# Designing a nanobody against a glutaredoxin domain-containing protein

The target was a eukaryotic glutaredoxin domain-containing protein.

Target sequence: MSTFFRRLFYTTTPAMSEAAKQKAQKLIDENAVMVFSKSYCPYCTATKTKLKGMGAKYNVLELDQIDDGSAIQDALEKITGQRSVPNIFIGQKHIGGNSDFQALDNSESLIKAAGAL

Starting nanobody, numbered sequentially like the target: QVQLQESGGGVVGPGGSLRLACAFSGRTSSIYVIAWFRQTPGEERDFVAAIAWSGGITSYGDFVEGRFTITRDNAKNTVNLQMNFLKPEDTADYYCAADPLDGSGYLLTYWGQGTQVTVSS

Here is the predicted structure of the unmutated complex.
Amino acid sequence: MSTFFRRLFYTTTPAMSEAAKQKAQKLIDENAVMVFSKSYCPYCTATKTKLKGMGAKYNVLELDQIDDGSAIQDALEKITGQRSVPNIFIGQKHIGGNSDFQALDNSESLIKAAGAL
Amino acid sequence: QVQLQESGGGVVGPGGSLRLACAFSGRTSSIYVIAWFRQTPGEERDFVAAIAWSGGITSYGDFVEGRFTITRDNAKNTVNLQMNFLKPEDTADYYCAADPLDGSGYLLTYWGQGTQVTVSS
């Protein structure tokens, strides 16, 4: 089925919400640097460009490319208070969005401490 | 509550240029990202270019290869797509779309009606 036929208004069930929360938490727990992203988002591109330029090892989930992306975004808001992308974690700590990451003076040190440099 | 209208499509020869415009109105303070997508019949929409509402940061689909430039004109409430060195494979309906400020989990909530670009060989 084409993505163009999907409804913009999607209701997340309690079972879907719990599954999405577990999936998001697992990705946060398993990755030294984790970025929840949308593939078209320029702020997400800026974050990935900085991580790549530093040589950091990082994982990305493109929420716009997966069926449960809206449920994961909802779960991330419940976990962090942040709905927007990029939603960035280093060493399982919530960093925030692109502006928060770009403003970090100690990003290299945090990424090294997490084991991703 | 954001309305989008594309313009500037048309027919052009290979190697030619077109400038598309996306006029937006309504509650523009709720916009986070404006993007261009394109679609050929029977295919899914392809990402073309996006611009952040604040700060002017941009991103482009891989197939663009430096040929297109997205810009924003706040005075005119438009986002423009300058398309250079057009190829027959760029023939498509071009859509602008907007992602709301809160990132509410929807895939680009607001869409325009589209404008046809035809690059005749």

All structures and effects on binding described here were computed, and none was measured experimentally.

## The CDR3 loop

Introduced together into the starting nanobody, Asp99→Ser and Gly103→Lys were predicted to impair binding. Asp99 had rested against target Tyr40 and hydrogen-bonded to it, while the Gly103 backbone had bonded to target Arg83. The variant could not be placed on the target with confidence. Serine may have been too short to reach the tyrosine, or lysine repelled by the arginine, but the effects could not be separated. Both mutations were discarded.

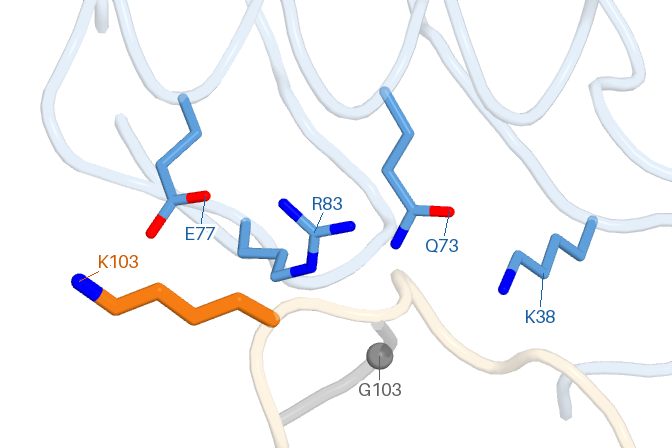
Gly103→Lys, laid onto the earlier design's pose near target Lys38, Gln73, Glu77 and Arg83, with the old side chain gray, the new one orange and target residues blue. Only one of the repeated predictions is pictured each time, with dashes for its possible hydrogen bonds; the description keeps to bonds found in a majority of the models.

With Leu107→Gly, the modelled interaction with the target benefited. The leucine had leaned on target Asp64, a poor partner for a hydrocarbon side chain, whereas glycine only grazed target Lys38 and Tyr40. Removing the bulk may have let CDR3 settle more comfortably, although binder Tyr32, Ser54 and Gly103 lost hydrogen bonds to the target. This variant became the best design so far.

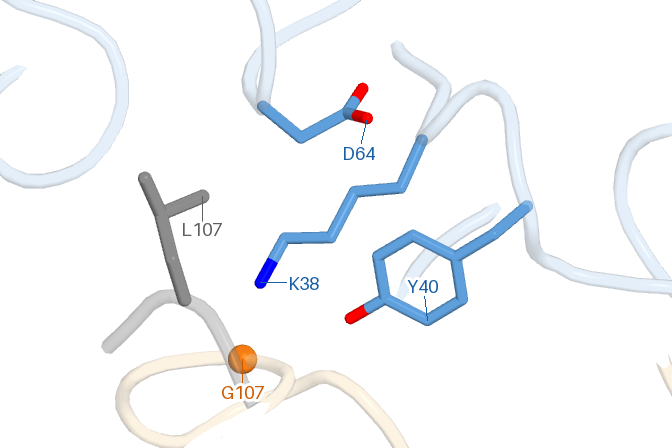
Leu107→Gly beside target Lys38, Tyr40 and Asp64.

Next door, Tyr106→Ser had an essentially neutral influence on predicted binding. The tyrosine had only brushed target Tyr10, and serine made similarly faint contact with target Lys38, to which the backbone of binder Gly105 gained a hydrogen bond. The ring seemed to contribute little at this stage, but without a clear gain the mutation was not kept.

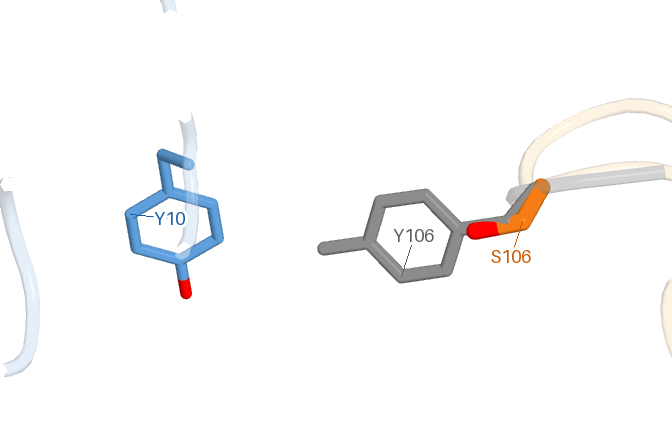
Tyr106→Ser with target Tyr10.

## CDR2 and target Tyr43

Under Ile57→Leu, predicted binding improved. Isoleucine had lain against target Pro42 and Tyr43; leucine lay against Tyr43, and the backbone of binder Gly105 gained a hydrogen bond to target Lys38. These hydrophobic side chains are the same size, but leucine branches farther from the backbone, which may have suited the aromatic ring better. The mutation was carried forward.

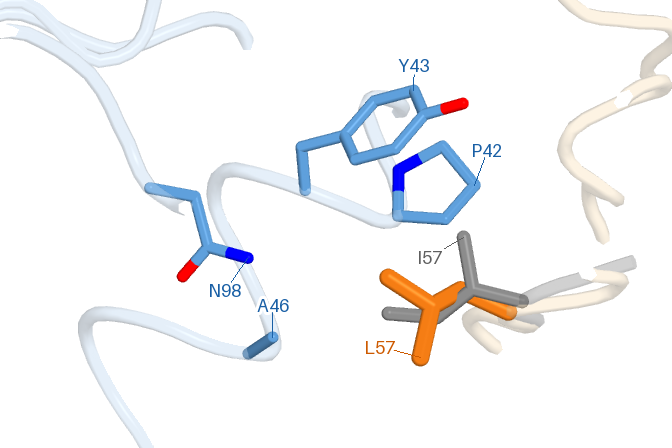
Ile57→Leu among target Pro42, Tyr43, Ala46 and Asn98.

Swapped into the best design so far, Ser54→Arg did not appreciably alter predicted binding. Both residues hydrogen-bonded to target Tyr43 through their backbone, so the long, charged side chain apparently added nothing useful. Serine was retained.

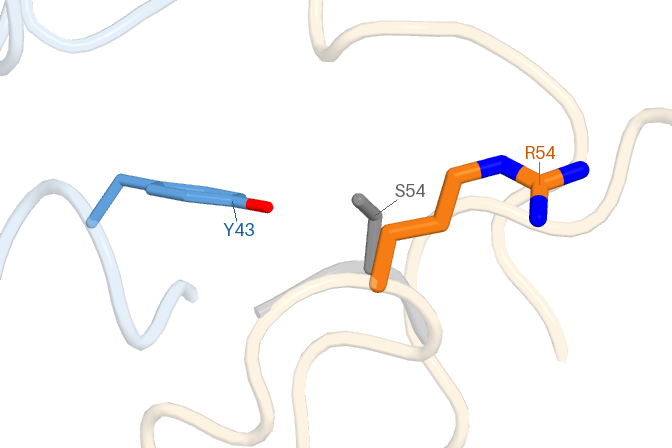
Ser54→Arg beside target Tyr43.

## Around target Tyr40

When Tyr106→Arg was combined with Leu108→Tyr, the computed interaction suffered severely. Position 106 exchanged a contact with target Ser70 for a hydrogen bond to the backbone of target Asp67. Tyr108 sat against target Tyr40 as leucine had, but binder Val33 lost its contact with that ring and binder Asp99 lost its hydrogen bond to it. The larger residue at 108 may have disturbed this cluster, though the arginine could also have been responsible. Neither was kept.

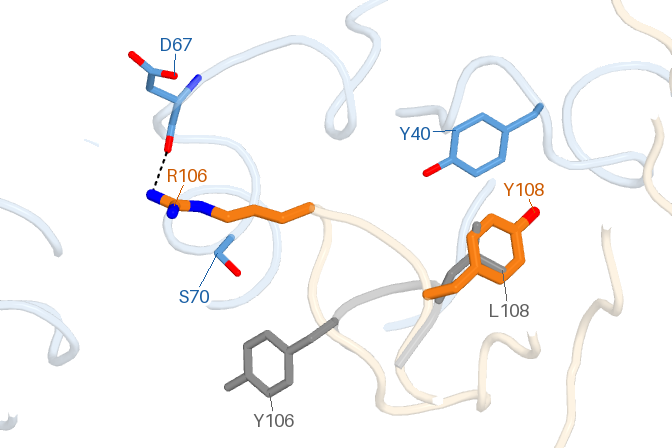
Tyr106→Arg and Leu108→Tyr near target Tyr40, Asp67 and Ser70, with the old binder laid onto the new pose.

Together, Ser54→His and Gly107→Val were predicted to disfavor binding. Histidine preserved the backbone bond to target Tyr43, but valine made no lasting contact where glycine had skimmed target Lys38 and Tyr40. Binder Ser104 also left target Ser84, and the Gly105 backbone lost its bond to target Arg83. These losses suggested that a branched residue at 107 distorted CDR3, without clearing the histidine of blame. The pair was dropped.

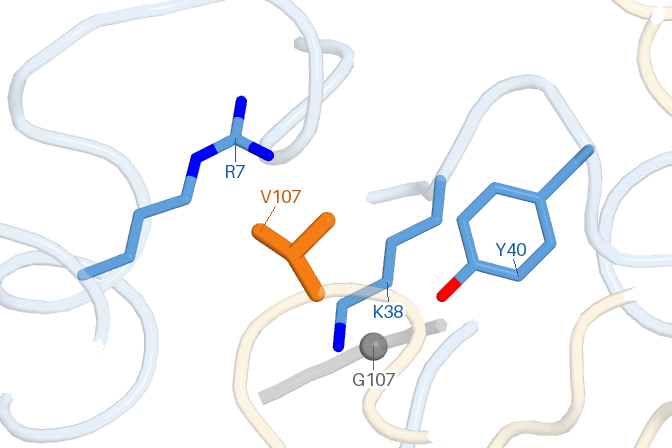
Gly107→Val with target Arg7, Lys38 and Tyr40.

With Leu108→Ile, predicted binding was preserved. Each side chain nestled against target Tyr40, suggesting that either aliphatic shape could cover this part of the ring. Leucine stayed in the design.

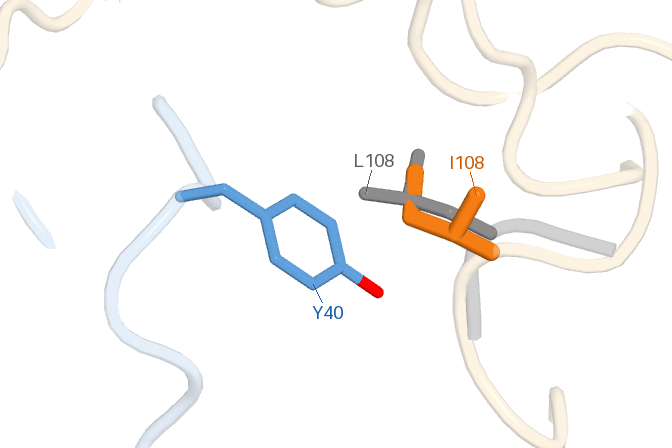
Leu108→Ile against target Tyr40.

## CDR1 and its neighbors

Placed in the best design so far, Tyr32→Met and Ala52→Leu were predicted to weaken binding. Tyr32 had lain against target Tyr43, whereas methionine found no stable partner. Leu52 touched target Pro42 as well as the Tyr43 that alanine had contacted, but the backbone bonds from binder Ser54 to target Tyr43 and from binder Gly103 to target Gln73 disappeared. Loss of the aromatic ring, crowding at 52, or both could have outweighed new framework contacts from Phe37 and Phe47. The variant was set aside.

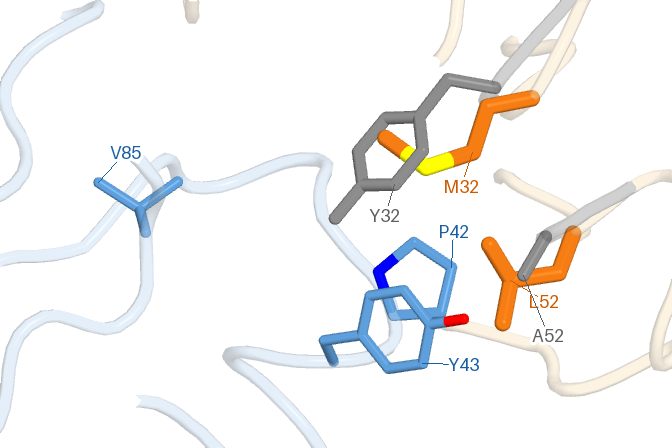
Ala52→Leu and Tyr32→Met near target Pro42, Tyr43 and Val85.

In the Val33→Leu variant, the modelled interaction was largely unaffected. Leucine kept valine's contacts with target Tyr40 and Pro42 and also reached target Cys41. However, binder Asp99 lost its hydrogen bond to target Tyr40, and Gly103 its bond to target Gln73. The extra hydrophobic contact may simply have offset those losses, and valine was retained.

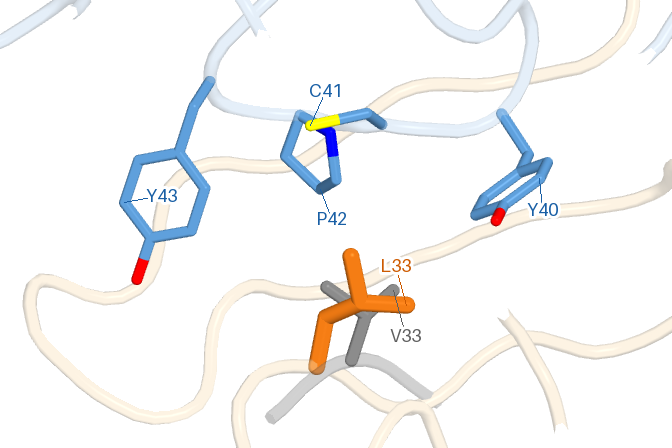
Val33→Leu against target Tyr40, Cys41, Pro42 and Tyr43.

## CDR3 and the edge of CDR2

Within CDR3, Gly103→Trp was computed to have little influence on binding. The glycine backbone had hydrogen-bonded to target Gln73 and the backbone of target Val85; the tryptophan backbone bonded to target Arg83 instead. Binder Ser104 lost its packing against target Arg83 and Ser84, while binder Tyr106 gained a bond to target Asp74. The loop appeared to trade one arrangement for a comparable one, and the mutation was not adopted.

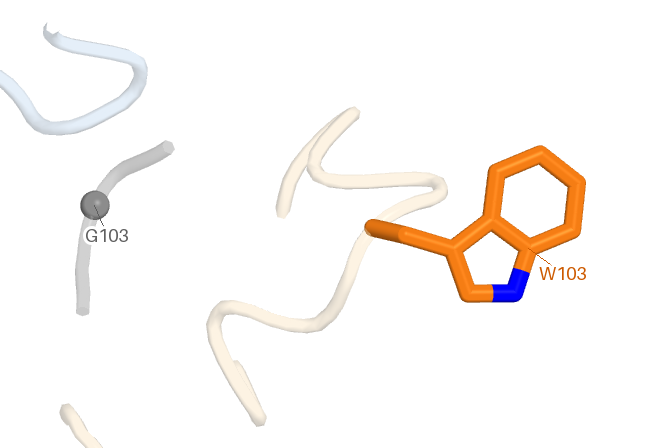
Gly103→Trp, with the old binder laid onto the new pose and no target residue close enough to be drawn.

Under Ser59→Ala and Asp99→Glu, binding was predicted to improve. Ser59 had touched target Pro42 and hydrogen-bonded to target Thr45; alanine simply rested against the threonine. Glutamate maintained aspartate's hydrogen bond to target Tyr40 with a longer reach, which may have given CDR3 room to shift. Binder Gly105 gained a backbone bond to target Gln73 and Tyr106 settled against target Arg83, replacing contacts made by Gly103 and Ser104. Neither mutation could be credited alone, and both were carried forward.

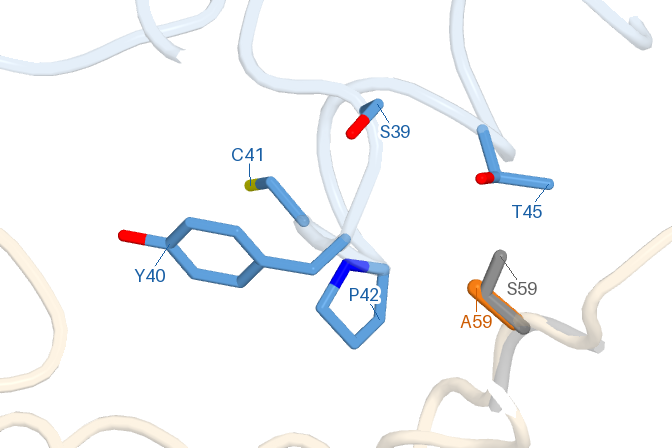
Ser59→Ala near target Ser39, Tyr40, Cys41, Pro42 and Thr45.

Added to this design, Ser54→Gly and Gly107→Ser impaired predicted binding. The backbone bond from position 54 to target Tyr43 survived, and Ser107 grazed target Lys38 and Tyr40 just as glycine had. Despite contacts gained elsewhere, binder Gly105 lost its backbone bond to target Arg83. That loss had also accompanied valine at 107, hinting at a shared effect on the loop, although added flexibility at 54 could have mattered. Both mutations were rejected.

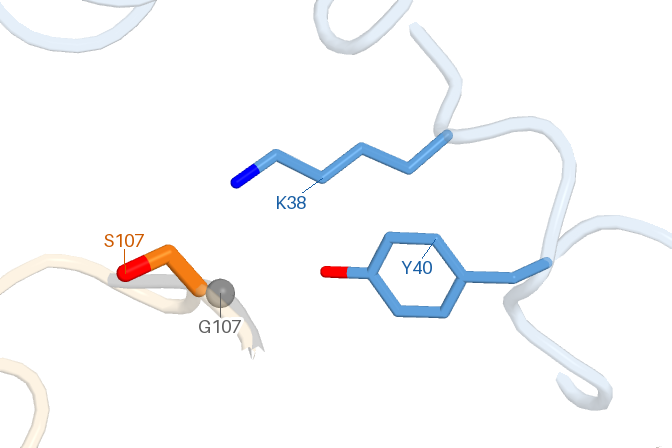
Gly107→Ser beside target Lys38 and Tyr40.

With Gly105→Glu and Gly107→Ala, the predicted interaction suffered. The Gly105 backbone had hydrogen-bonded to target Lys38, Gln73 and Arg83, but glutamate made only glancing contact with them, despite the positive charges on offer. Ala107, like glycine, scarcely met the target. New backbone bonds from binder Ser104 and Tyr106 apparently did not compensate. Glycine can adopt backbone angles that are costly for other residues, and the loop may have needed that freedom at either position. Both glycines stayed.

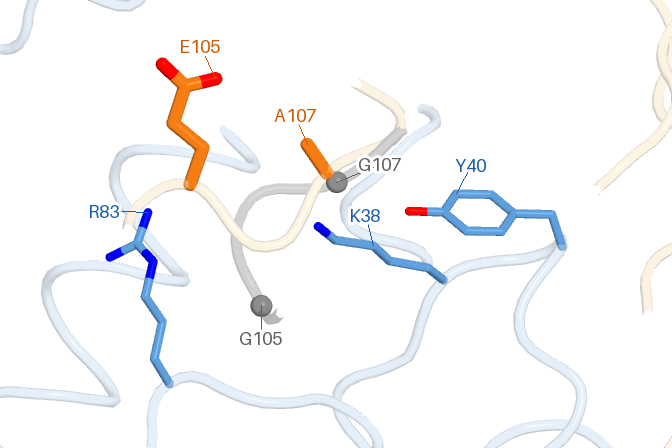
Gly105→Glu and Gly107→Ala near target Lys38, Tyr40 and Arg83, with the old binder laid onto the new pose.

## Position 57 and the surrounding loops

The pairing of Leu57→Ser in CDR2 with Pro100→Ala in CDR3 strongly disfavored predicted binding, and no reliable pose emerged. Leu57 had covered target Pro42, Tyr43 and Ala46, a largely hydrophobic patch that a small polar residue would be expected to leave exposed. Pro100 had made no persistent target contact, but its ring may have braced the loop. The pair was discarded.

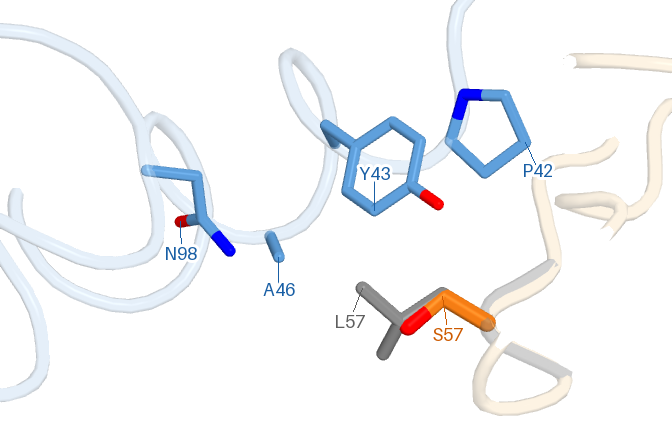
Leu57→Ser, laid onto the earlier design's pose near target Pro42, Tyr43, Ala46 and Asn98.

Under Leu57→Ile and Gly107→Leu, which restored two starting residues, predicted binding was greatly impaired. Isoleucine touched target Pro42, Tyr43 and Ala46, as leucine had. Leu107 pressed against target Lys38, Tyr40 and Asp64, and binder Glu99 gained a salt bridge to that lysine. Yet binder Gly105 lost its backbone bonds to target Gln73 and Arg83, and Tyr106 left the arginine, suggesting a displaced loop. The result agreed with the earlier single mutations at both positions, and neither reversal was kept.

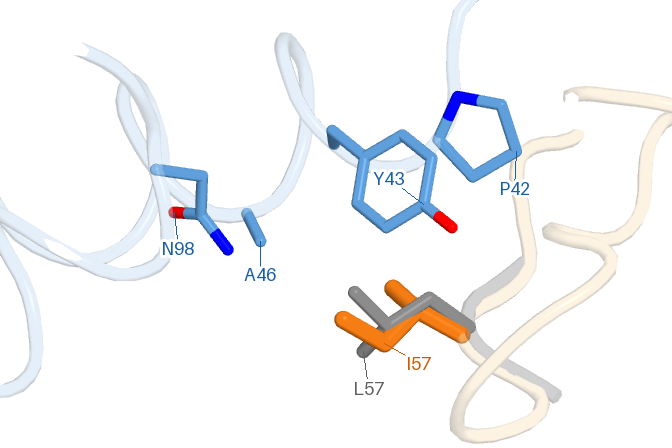
Leu57→Ile among target Pro42, Tyr43, Ala46 and Asn98.

Swapped into the best design so far, Ile34→Met in CDR1 and Leu101→Gly in CDR3 boosted predicted binding. Neither position was in sustained contact with the target before or after. Binder Ser104 gained a backbone bond to target Arg83, while Gly105 lost its bond to target Gln73. The contacts did not explain the gain, which may have come indirectly from internal packing or loop shape. Both mutations were carried forward.

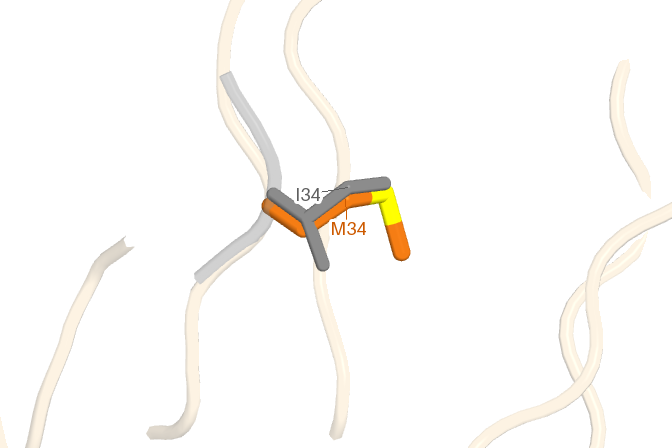
Ile34→Met, with no target residue close enough to be drawn.

With Ala50→Trp and Leu57→Tyr, the modelled interaction suffered badly, and the variant's position on the target became uncertain. Ala50 had sat against target Pro42 and Leu57 against target Tyr43. Large aromatic rings may have overfilled this close-fitting surface, particularly where only a methyl group had been, though neither was tested alone. The pair was rejected.

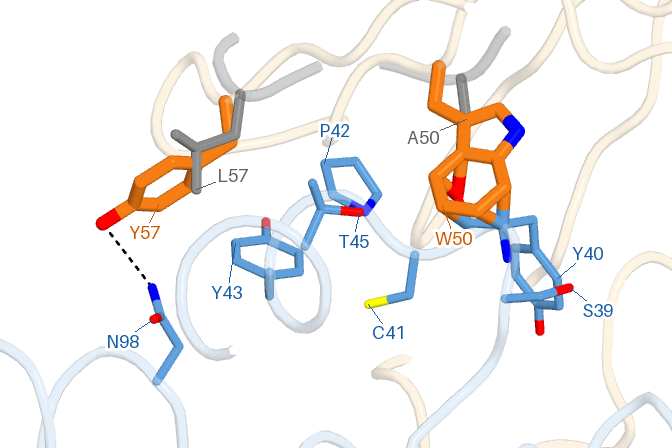
Leu57→Tyr and Ala50→Trp near target Ser39, Tyr40, Cys41, Pro42, Tyr43, Thr45 and Asn98.

On its own, Leu57→Lys was predicted to disfavor binding. Lysine still lay against target Tyr43, but its flexible, charged side chain probably matched the hydrophobic patch less well than compact leucine. Leucine was retained.

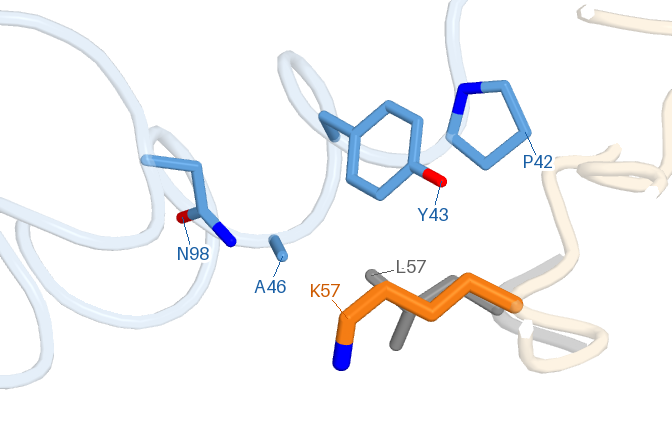
Leu57→Lys among target Pro42, Tyr43, Ala46 and Asn98.

## What the target wants from a binder

The best design overall carried Ile34→Met, Ile57→Leu, Ser59→Ala, Asp99→Glu, Leu101→Gly and Leu107→Gly. It was predicted to bind far better than the starting nanobody, with a confidently modelled interface.

Final nanobody: QVQLQESGGGVVGPGGSLRLACAFSGRTSSIYVMAWFRQTPGEERDFVAAIAWSGGLTAYGDFVEGRFTITRDNAKNTVNLQMNFLKPEDTADYYCAAEPGDGSGYGLTYWGQGTQVTVSS

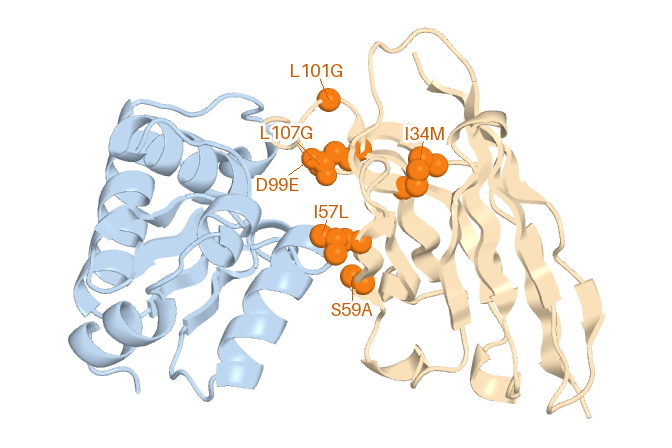
The whole final complex, with the target pale blue, the binder pale orange and side chains that differ from the start shown as orange spheres.

The predictions favored close, mostly hydrophobic coverage of target Tyr40, Pro42 and Tyr43. Binder Val33, Phe47 and Leu108 surrounded Tyr40, with an acidic residue at 99 hydrogen-bonding to it; leucine at 33 and isoleucine at 108 served about equally well. Over Pro42 and Tyr43, the favored arrangement was small alanines at binder positions 50 and 52, an aromatic ring at 32 and leucine at 57, which outperformed both isoleucine and lysine. Position 54 bonded through its backbone and accepted serine or arginine. Ala59, against target Thr45, was favored in combination with Glu99.

In CDR3, the predictions favored glycine at 107 and a loop that presented the backbones of Ser104 and Gly105 to target Arg83, with binder Tyr106 alongside. Met34 and Gly101 helped as a pair without directly engaging the target.

The clearest choices to avoid were leucine at 107 and lysine at 57. Other side chains at 107, glutamate at 105, serine at 99, methionine at 32, serine or tyrosine at 57, and added bulk at 50, 52 or 108 all appeared in variants with weaker predicted binding, but only alongside a second mutation, so those warnings were less certain.